User: The target is a DUF5659 domain-containing protein from Bacillus, possibly just one domain of it: MKYKDIYAKWLATELIKRGHELEKVVPNPERSKFYIFVFVNTEALIEDLVEITKAKHSLQKLVI

The starting design is an antibody Fv: VH: QVQLVQSGAEVKKPGASVKVSCKAFGYTFLDYTIHWVRQAPGQGLEWVGWIIPVADIKRYAQKFQGRVTMTRDTSISTAYMELSRLRSDDTAVYYCARASLQSILTLDSWGQGTMVTVSS VL: DIQMTQSPSSVSASVGDRVTIACQASQYIDNKLNWYQQRPGKAPQLLIYKASNLQSGVPSRFSGSGSGTDFTLTINSLQPEDFATYYCQQSDKSPATFGGGTKLEIK

Predicted structure:
């Protein structure tokens, strides 16, 4: 896929901080008042998404 | 009629900060990005960064990281750029410009510019 | 960052002339190239987006062409109001980057 859809604002913000390219922002057709942040899909983007997901799971385990 | 109206000229000393405003008229503010672009006297155009007002998400050119802050007040359709620790080579006209959320790097309307002069 | 090289840096021409301005990107950008006109003492104005699309209100004597890395702005039958500086800008990736400008002067 040429693009990757990101639904969470906090995740889009983190990806921008990491230098990823935001292509466009579109209204979410299924959720009024929410947006889809469309990023250019790269290997680096997927690697960061995996890293962010692993960090979130580790934090959840520490709280439990 | 789309219009971006910027705050007036500023004269600053080195080390100071400046905050420039950009008020939007004639369109839905939240449907567009706001960019800041500067132009030193007799020079070309240099991108400073963008803000997405609806999400309050920002991106700055590397050169300005740590010195620039972009904000907005959606209740008055206004964007702001603050540049700190000013130096003489920050002397420039600072423009705001908008871009559609569907094409975030196409600057389809520009403010009139704000001259910022930094001198001792 | 994508570097934009614009040529010539200045050109002298007469009313009625045809002028061509070149812009080259340091990497492939598809058709994601904009052109701006800046008259003396004024803000830039969008002329052309996505290489060849005229912005609303722009006269048809302006045209853009190119894709990939090489792009051209053409002005047919120059008018007095066309004496300005022209900038290309890639719209593919942040940071947005501009060419160095081409100053079009009256001969």
């Amino acid at each position: 896929m040429k693009y990757k859809d990101i639904y969470a604002k906090w995740l889009a913000t983190e990806l921008i901080k990491r230098g990823h390219e935001l292509e466009k922002v579109v209204p979410n057709p299924e959720r009024s008042k929410f947006y889809i942040f469309v990023f250019v899909n790269t290997e680096a983007l997927i690697e960061d998404l995996v890293e962010i997901t692993k960090a979130k799971h580790s934090l959840q385990k520490l709280v439990i | 009629q789309v219009q971006l109206v910027q705050s007036g000229a500023e004269v600053k000393k080195p080390g100071a900060s400046v905050k420039v405003s950009c008020k939007a008229f004639g369109y839905t503010f939240l449907d567009y990005t706001i960019h800041w672009v500067r132009q030193a006297p007799g020079q070309g155009l240099e991108w400073v960064g963008w803000i997405i007002p609806v999400a309050d998400i920002k991106r700055y050119a590397q050169k300005f990281q740590g010195r620039v802050t972009m904000t907005r007040d959606t209740s008055i359709s206004t964007a702001y750029m603050e540049l700190s620790r000013l130096r003489s080579d920050d002397t420039a006209v600072y423009y705001c410009a908008r871009a559609s959320l569907q094409s975030i790097l196409t600057l389809d309307s520009w403010g009139q510019g704000t001259m910022v002069t930094v001198s001792s | 960052d994508i570097q934009m090289t614009q040529s010539p840096s200045s050109v002298s021409a007469s009313v009625g002339d045809r002028v061509t301005i070149a812009c080259q990107a340091s990497q492939y950008i598809d058709n994601k190239l904009n052109w701006y006109q800046q008259r003396p003492g004024k803000a830039p104005q969008l002329l052309i987006y996505k290489a060849s699309n005229l912005q609303s209100g722009v006269p048809s004597r302006f045209s853009g062409s190119g894709s990939g890395t090489d792009f051209t702005l053409t002005i047919n039958s120059l008018q007095p109001e066309d004496f300005a500086t022209y900038y290309c800008q890639q719209s593919d990736k942040s940071p947005a980057t501009f060419g160095g400008g081409t100053k079009l002067e009256i001969k």

How does it sit on the target?

Model: All structures and binding changes here are computed predictions, not laboratory observations. Numbering runs sequentially along each chain, and antibody residues are marked VH or VL.

In CDR-H2, VH W50, V54, A55 and I57 cover a largely hydrophobic patch of target I16, L22, Y35 and F37, with K9 alongside. VH R59 hydrogen-bonds to the target backbone at G19 and H20 and forms a salt bridge with E21. In CDR-H3, VH L101 pairs backbone to backbone with target V25, and VH I104 rests on target L22. VL K93 and S94 meet target E21, while VL K32 pairs with target E23.

User: What happens with L to K at VH position 101 and S to G at VL position 91?

Model: The pair is predicted to be neutral, so the starting design stays. VH K101 loses the backbone bond and packing with target V25 and only grazes target K24, while VH R59 loses several contacts. VL position 91 has no stable contact either way. New contacts may compensate: VH D31 bonds to target Y35, and VH I52 and I57 lean on target V25 and T13.

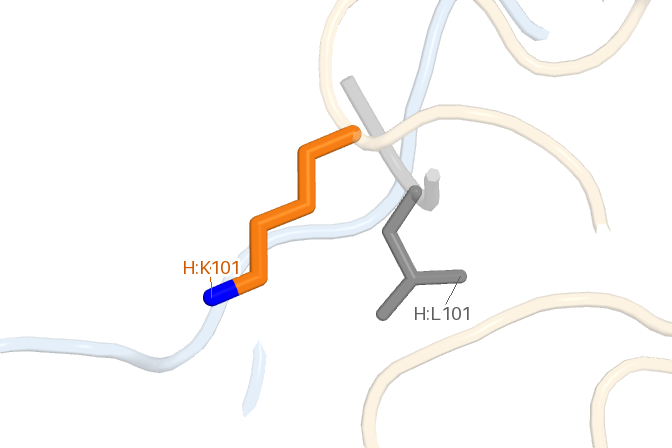
L to K at VH position 101, with the old binder overlaid on the new pose, the old side chain gray and the new orange; target residues, blue elsewhere, are too distant to draw. Only one of the repeated predictions is pictured each time, with dashes for its possible hydrogen bonds; the discussion ignores those that don't recur across predictions.

User: What about I to F at VH position 52, R to K at VH 59, L to Y at VH 101 and S to L at VL 94?

Model: This design is strongly disfavored by the calculation. It alters residues holding target G19, H20, E21 and V25, and leucine lacks the hydroxyl that VL S94 offers target E21. No reliable pose emerges, and no single mutation can be blamed.

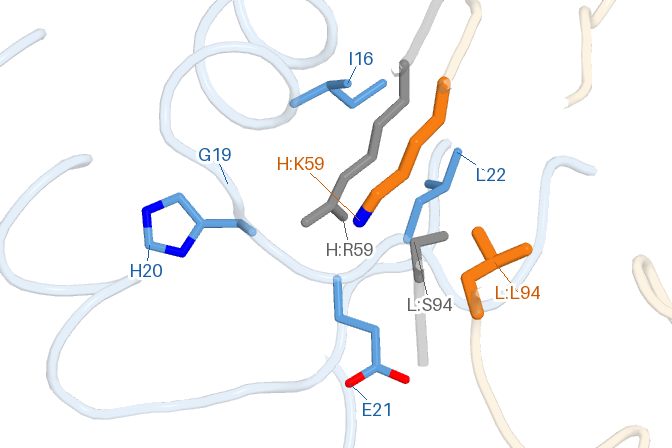
R to K at VH position 59 and S to L at VL position 94, near target I16 and G19 to L22.

User: And L to I at VH position 101, L to D at VH 105, D to G at VL 92 and S to I at VL 94?

Model: It underperforms badly in silico, and its placement is uncertain. An aspartate at VH 105 could repel nearby target E21, just as VL 94 loses its hydroxyl, but that is inference from the old contacts.

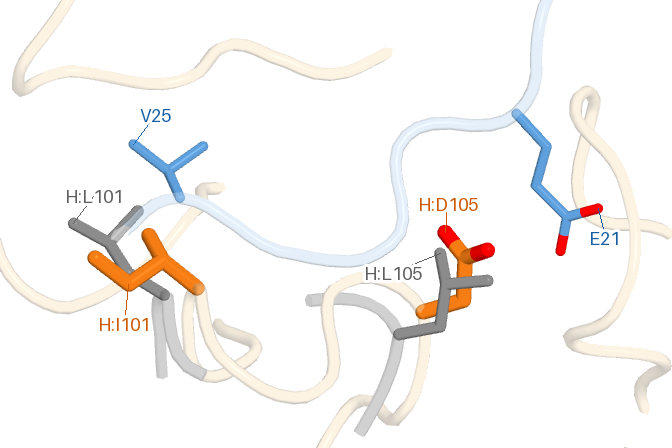
L to I at VH position 101 and L to D at VH position 105, with target E21 and V25.

User: How does S to D at VL position 94 fare alone?

Model: It is predicted to be deleterious here. The serine hydrogen-bonds to target E21, whereas the aspartate lies against target K17 in a shifted pose. VH W50 leaves target L22, and VH I57 and R59 leave target I16, though some new contacts form. Repulsion from target E21 may drive the shift in this setting.

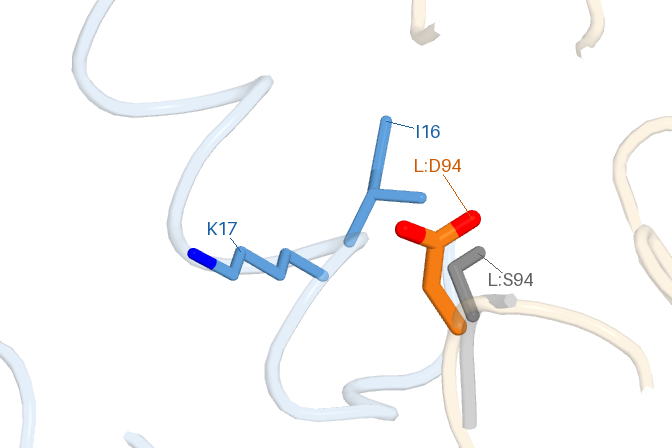
S to D at VL position 94, with the old binder overlaid on the new pose beside target I16 and K17.

User: What does D to S at VL position 92 do?

Model: The calculation finds little difference, and the mutation is not kept. Either residue only brushes target E21. VH W50 and I57 lose their packing against target I16 at no evident cost.

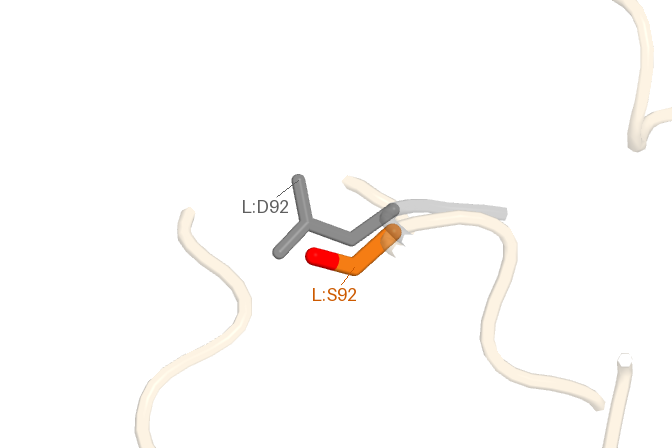
D to S at VL position 92, with no target residue near enough to draw.

User: And L to T at VH position 105?

Model: That underperforms in silico. The leucine's faint contact with target E21 disappears, as does that residue's packing with VL K93, although VH I57 gains target T13. Threonine may be too short to fill this spot.

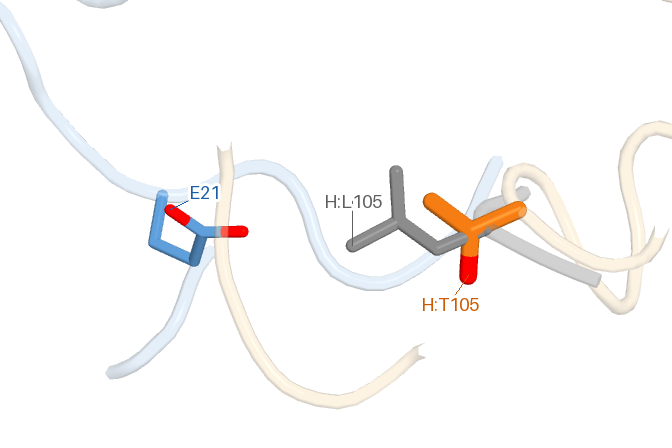
L to T at VH position 105, beside target E21.

User: What about L to P at the same position?

Model: Proline is predicted to be severely deleterious, leaving no dependable pose. Losing the leucine's light touch on target E21 hardly explains that. Proline restricts the backbone and removes its amide hydrogen, so it may distort CDR-H3.

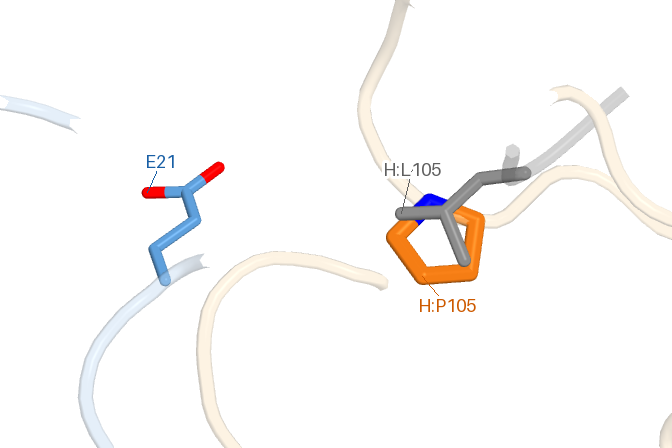
L to P at VH position 105, beside target E21.

User: What comes of A to E at VH position 55 with K to R at VL position 32?

Model: The pair outperforms the start in silico and becomes the best design so far. VH E55 keeps the backbone bond to target K9 and the contact with target F37, and its longer side chain also reaches target Y35. VL R32 retains the salt bridge to target E23 and adds a hydrogen bond to target Y3, despite nearing the positive target K2. VH W50 and I57 slip off target I16. Extra reach plausibly helps, but either mutation could be responsible.

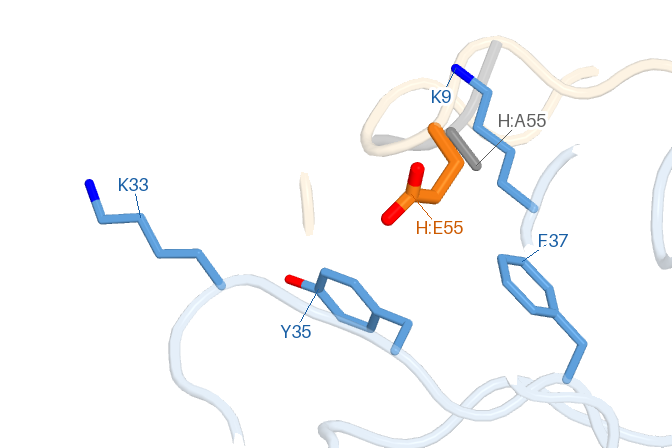
A to E at VH position 55, among target K9, K33, Y35 and F37.

User: From there, what about Q to W at VH position 102 and K to H at VL position 93?

Model: The calculation disfavors them, and neither is kept. VH Q102 hydrogen-bonds to the backbone of target V25, while tryptophan instead lies on target K24 and V26. VL 93 contacts target E21 either way. Losing a bond to the strand, or a positive charge near the glutamate, may be the cost.

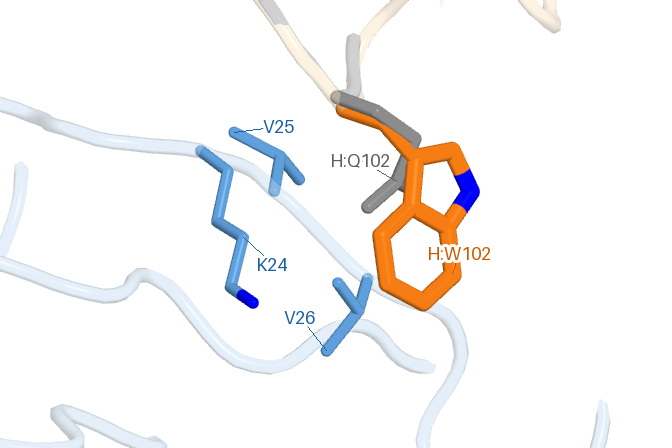
Q to W at VH position 102, along target K24, V25 and V26.

User: And D to N at VH position 31, T to I at VH 33, L to K at VH 105 and D to S at VL 92?

Model: This set is predicted to be beneficial, and all four carry forward. Where leucine merely skims target E21, VH K105 forms a salt bridge with it and bonds to the backbone of target L22. VH I104 gains target E23, while VL K93 loses target E21. VH 31 and 33 make no lasting contact before or after, and VL 92 stays marginal. The lysine offers the most visible explanation, though its effect is not isolated.

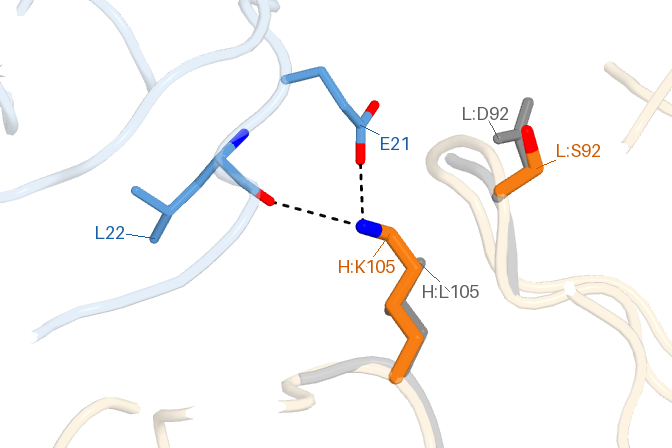
L to K at VH position 105 and D to S at VL position 92, with target E21 and L22.

User: What about I to L at VH position 57, L to R at VH 101, I to K at VH 104 and R to H at VL 32?

Model: This design greatly underperforms the best design so far in silico and cannot be placed reliably. Charged residues replace hydrophobic ones resting on target V25 and L22, which probably suits them poorly. The contacts of VH I57 with target K9 and F37, and of VL R32 with target Y3 and E23, may also suffer.

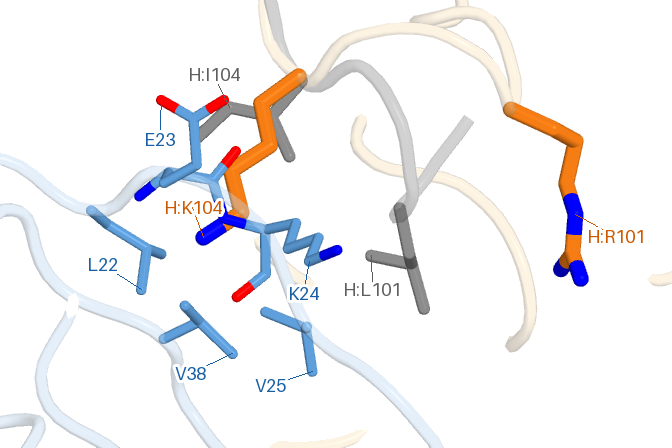
I to K at VH position 104 and L to R at VH position 101, overlaid on the earlier pose near target L22 to V25 and V38.

User: And S to N at VL position 92?

Model: It is predicted to be neutral, so serine stays. Both side chains scarcely reach target E21, suggesting a tolerant position at the rim.

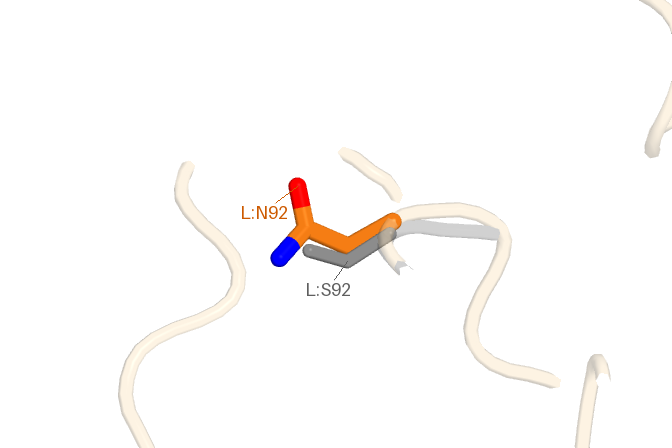
S to N at VL position 92, with no target residue within drawing range.

User: What if we restore starting residues, with N to D at VH position 31, E to A at VH 55, K to L at VH 105 and R to K at VL 32?

Model: The reversal is disfavored by the calculation and is dropped. In the best design so far, VH E55 also forms a salt bridge with target K9. Alanine loses that and the contact with target Y35, VH 105 gives up its bonds to target E21 and L22, and VL 32 loses target Y3. VH 31 still has no stable contact. The lost interactions appear to matter collectively.

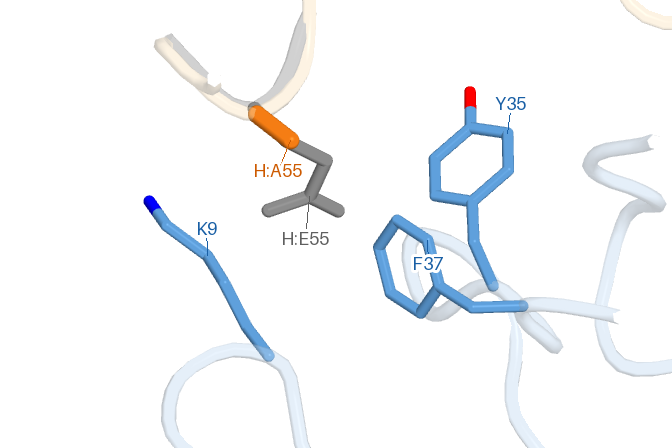
E to A at VH position 55, with target K9, Y35 and F37.

User: How about L to N at VH position 101, K to R at VH 105, R to K at VL 32 and S to V at VL 94?

Model: These are predicted to be highly deleterious, with no trustworthy pose to explain why. Both positive charges remain, but their shapes change near target E21 and E23. The leucine against target V25 and the hydroxyl beside target E21 also go, and any of these could contribute.

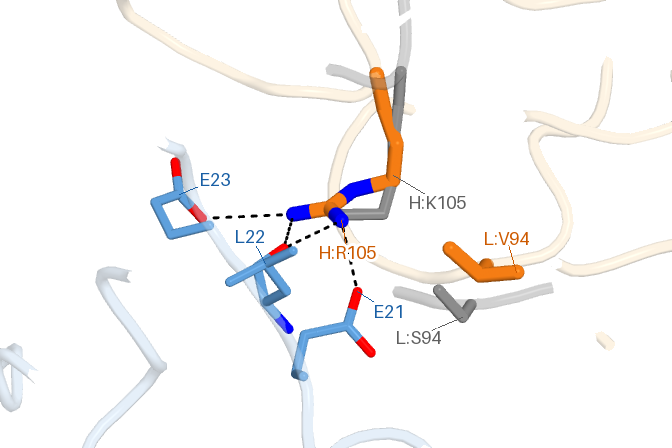
K to R at VH position 105 and S to V at VL position 94, near target E21, L22 and E23.

User: What do W to F at VH position 50 and S to Y at VL position 94 do?

Model: They underperform by a wide margin in silico. The smaller ring at VH 50 no longer rests on target L22. VL Y94 keeps the backbone bond to target E21 but loses the side-chain one. A gap in the packing, the tyrosine's bulk or both may be at fault.

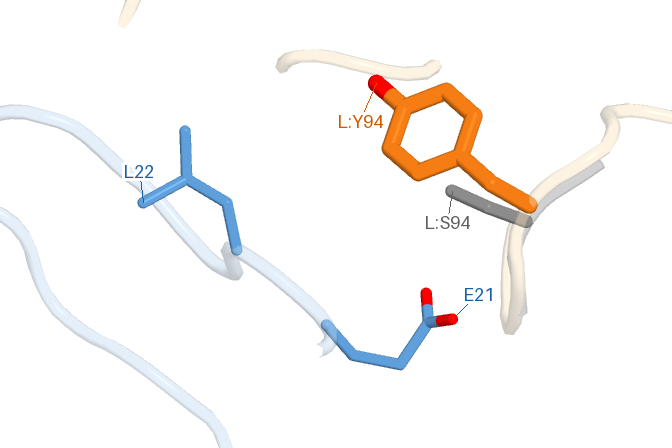
S to Y at VL position 94, beside target E21 and L22.

User: And I to F at VH position 104?

Model: The calculation disfavors it. Isoleucine touches both target L22 and E23, while phenylalanine keeps only L22. A branched aliphatic chain seems to fit here better than a flat ring.

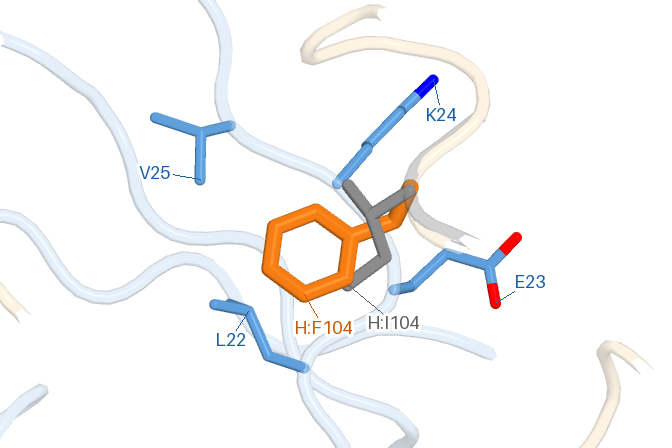
I to F at VH position 104, along target L22 to V25.

User: What does S to D at VL position 94 do in the best design so far?

Model: Here it is predicted to be beneficial and is kept, unlike in the starting design. VL D94 retains the backbone bond to target E21, although it loses the side-chain bond and brings like charges together. VH R59 gains a bond to the backbone of target I16 and VL K93 returns to target E21, while VH I57 leaves target K9. Perhaps VH K105 now offsets the repulsion, but the contacts do not fully explain the gain.

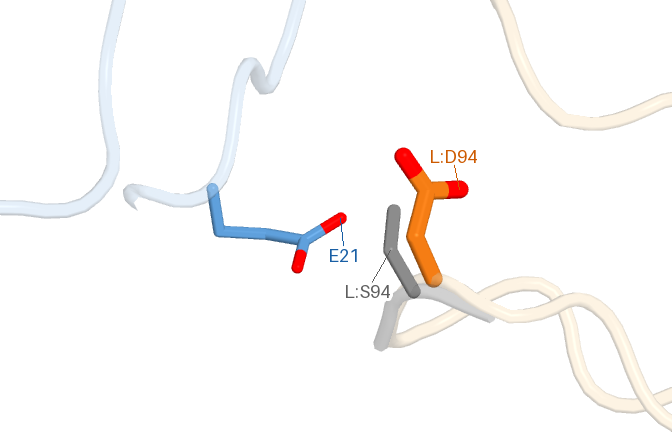
S to D at VL position 94, beside target E21.

User: Which design is best overall?

Model: That last one, which far outperforms the start in silico and has a confidently predicted interface: VH: QVQLVQSGAEVKKPGASVKVSCKAFGYTFLNYIIHWVRQAPGQGLEWVGWIIPVEDIKRYAQKFQGRVTMTRDTSISTAYMELSRLRSDDTAVYYCARASLQSIKTLDSWGQGTMVTVSS VL: DIQMTQSPSSVSASVGDRVTIACQASQYIDNRLNWYQQRPGKAPQLLIYKASNLQSGVPSRFSGSGSGTDFTLTINSLQPEDFATYYCQQSSKDPATFGGGTKLEIK

Its VH carries D to N at position 31, T to I at 33, A to E at 55 and L to K at 105. Its VL carries K to R at position 32, D to S at 92 and S to D at 94.

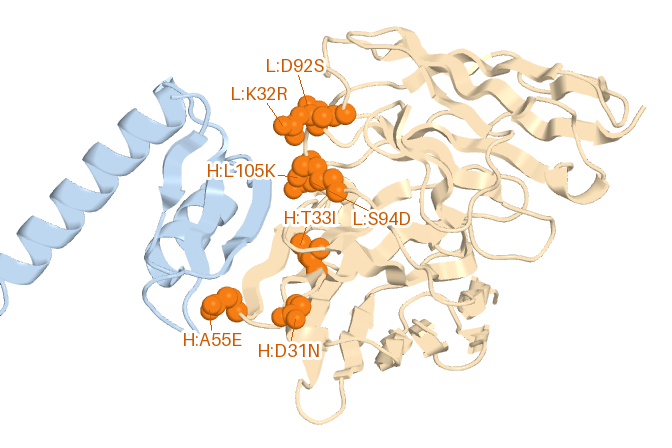
The final complex, with the target pale blue, the binder pale orange and side chains that differ from the start as orange spheres.

User: So what does this target want from a binder?

Model: The predictions favor hydrophobic packing bordered by complementary charges. VH W50, V54 and I57 cover target I16, L22, Y35 and F37, aliphatic VH I104 sits on target L22, and VH L101 and Q102 engage the strand at target V25. Around them, the favored designs place glutamate at VH 55 for target K9, lysine at VH 105 for target E21, and arginine at VL 32 for target E23 and Y3, though these arrive only in combinations. VH R59 supplies bonds to the target backbone.

VL 92 tolerates small polar residues. VL 94 suits serine, or aspartate once the other retained mutations are present, while every design with a hydrophobic or aromatic residue there fares poorly, always alongside other mutations. The predictions also argue against threonine or proline at VH 105, phenylalanine at VH 104, and replacing several hydrophobic contacts at once.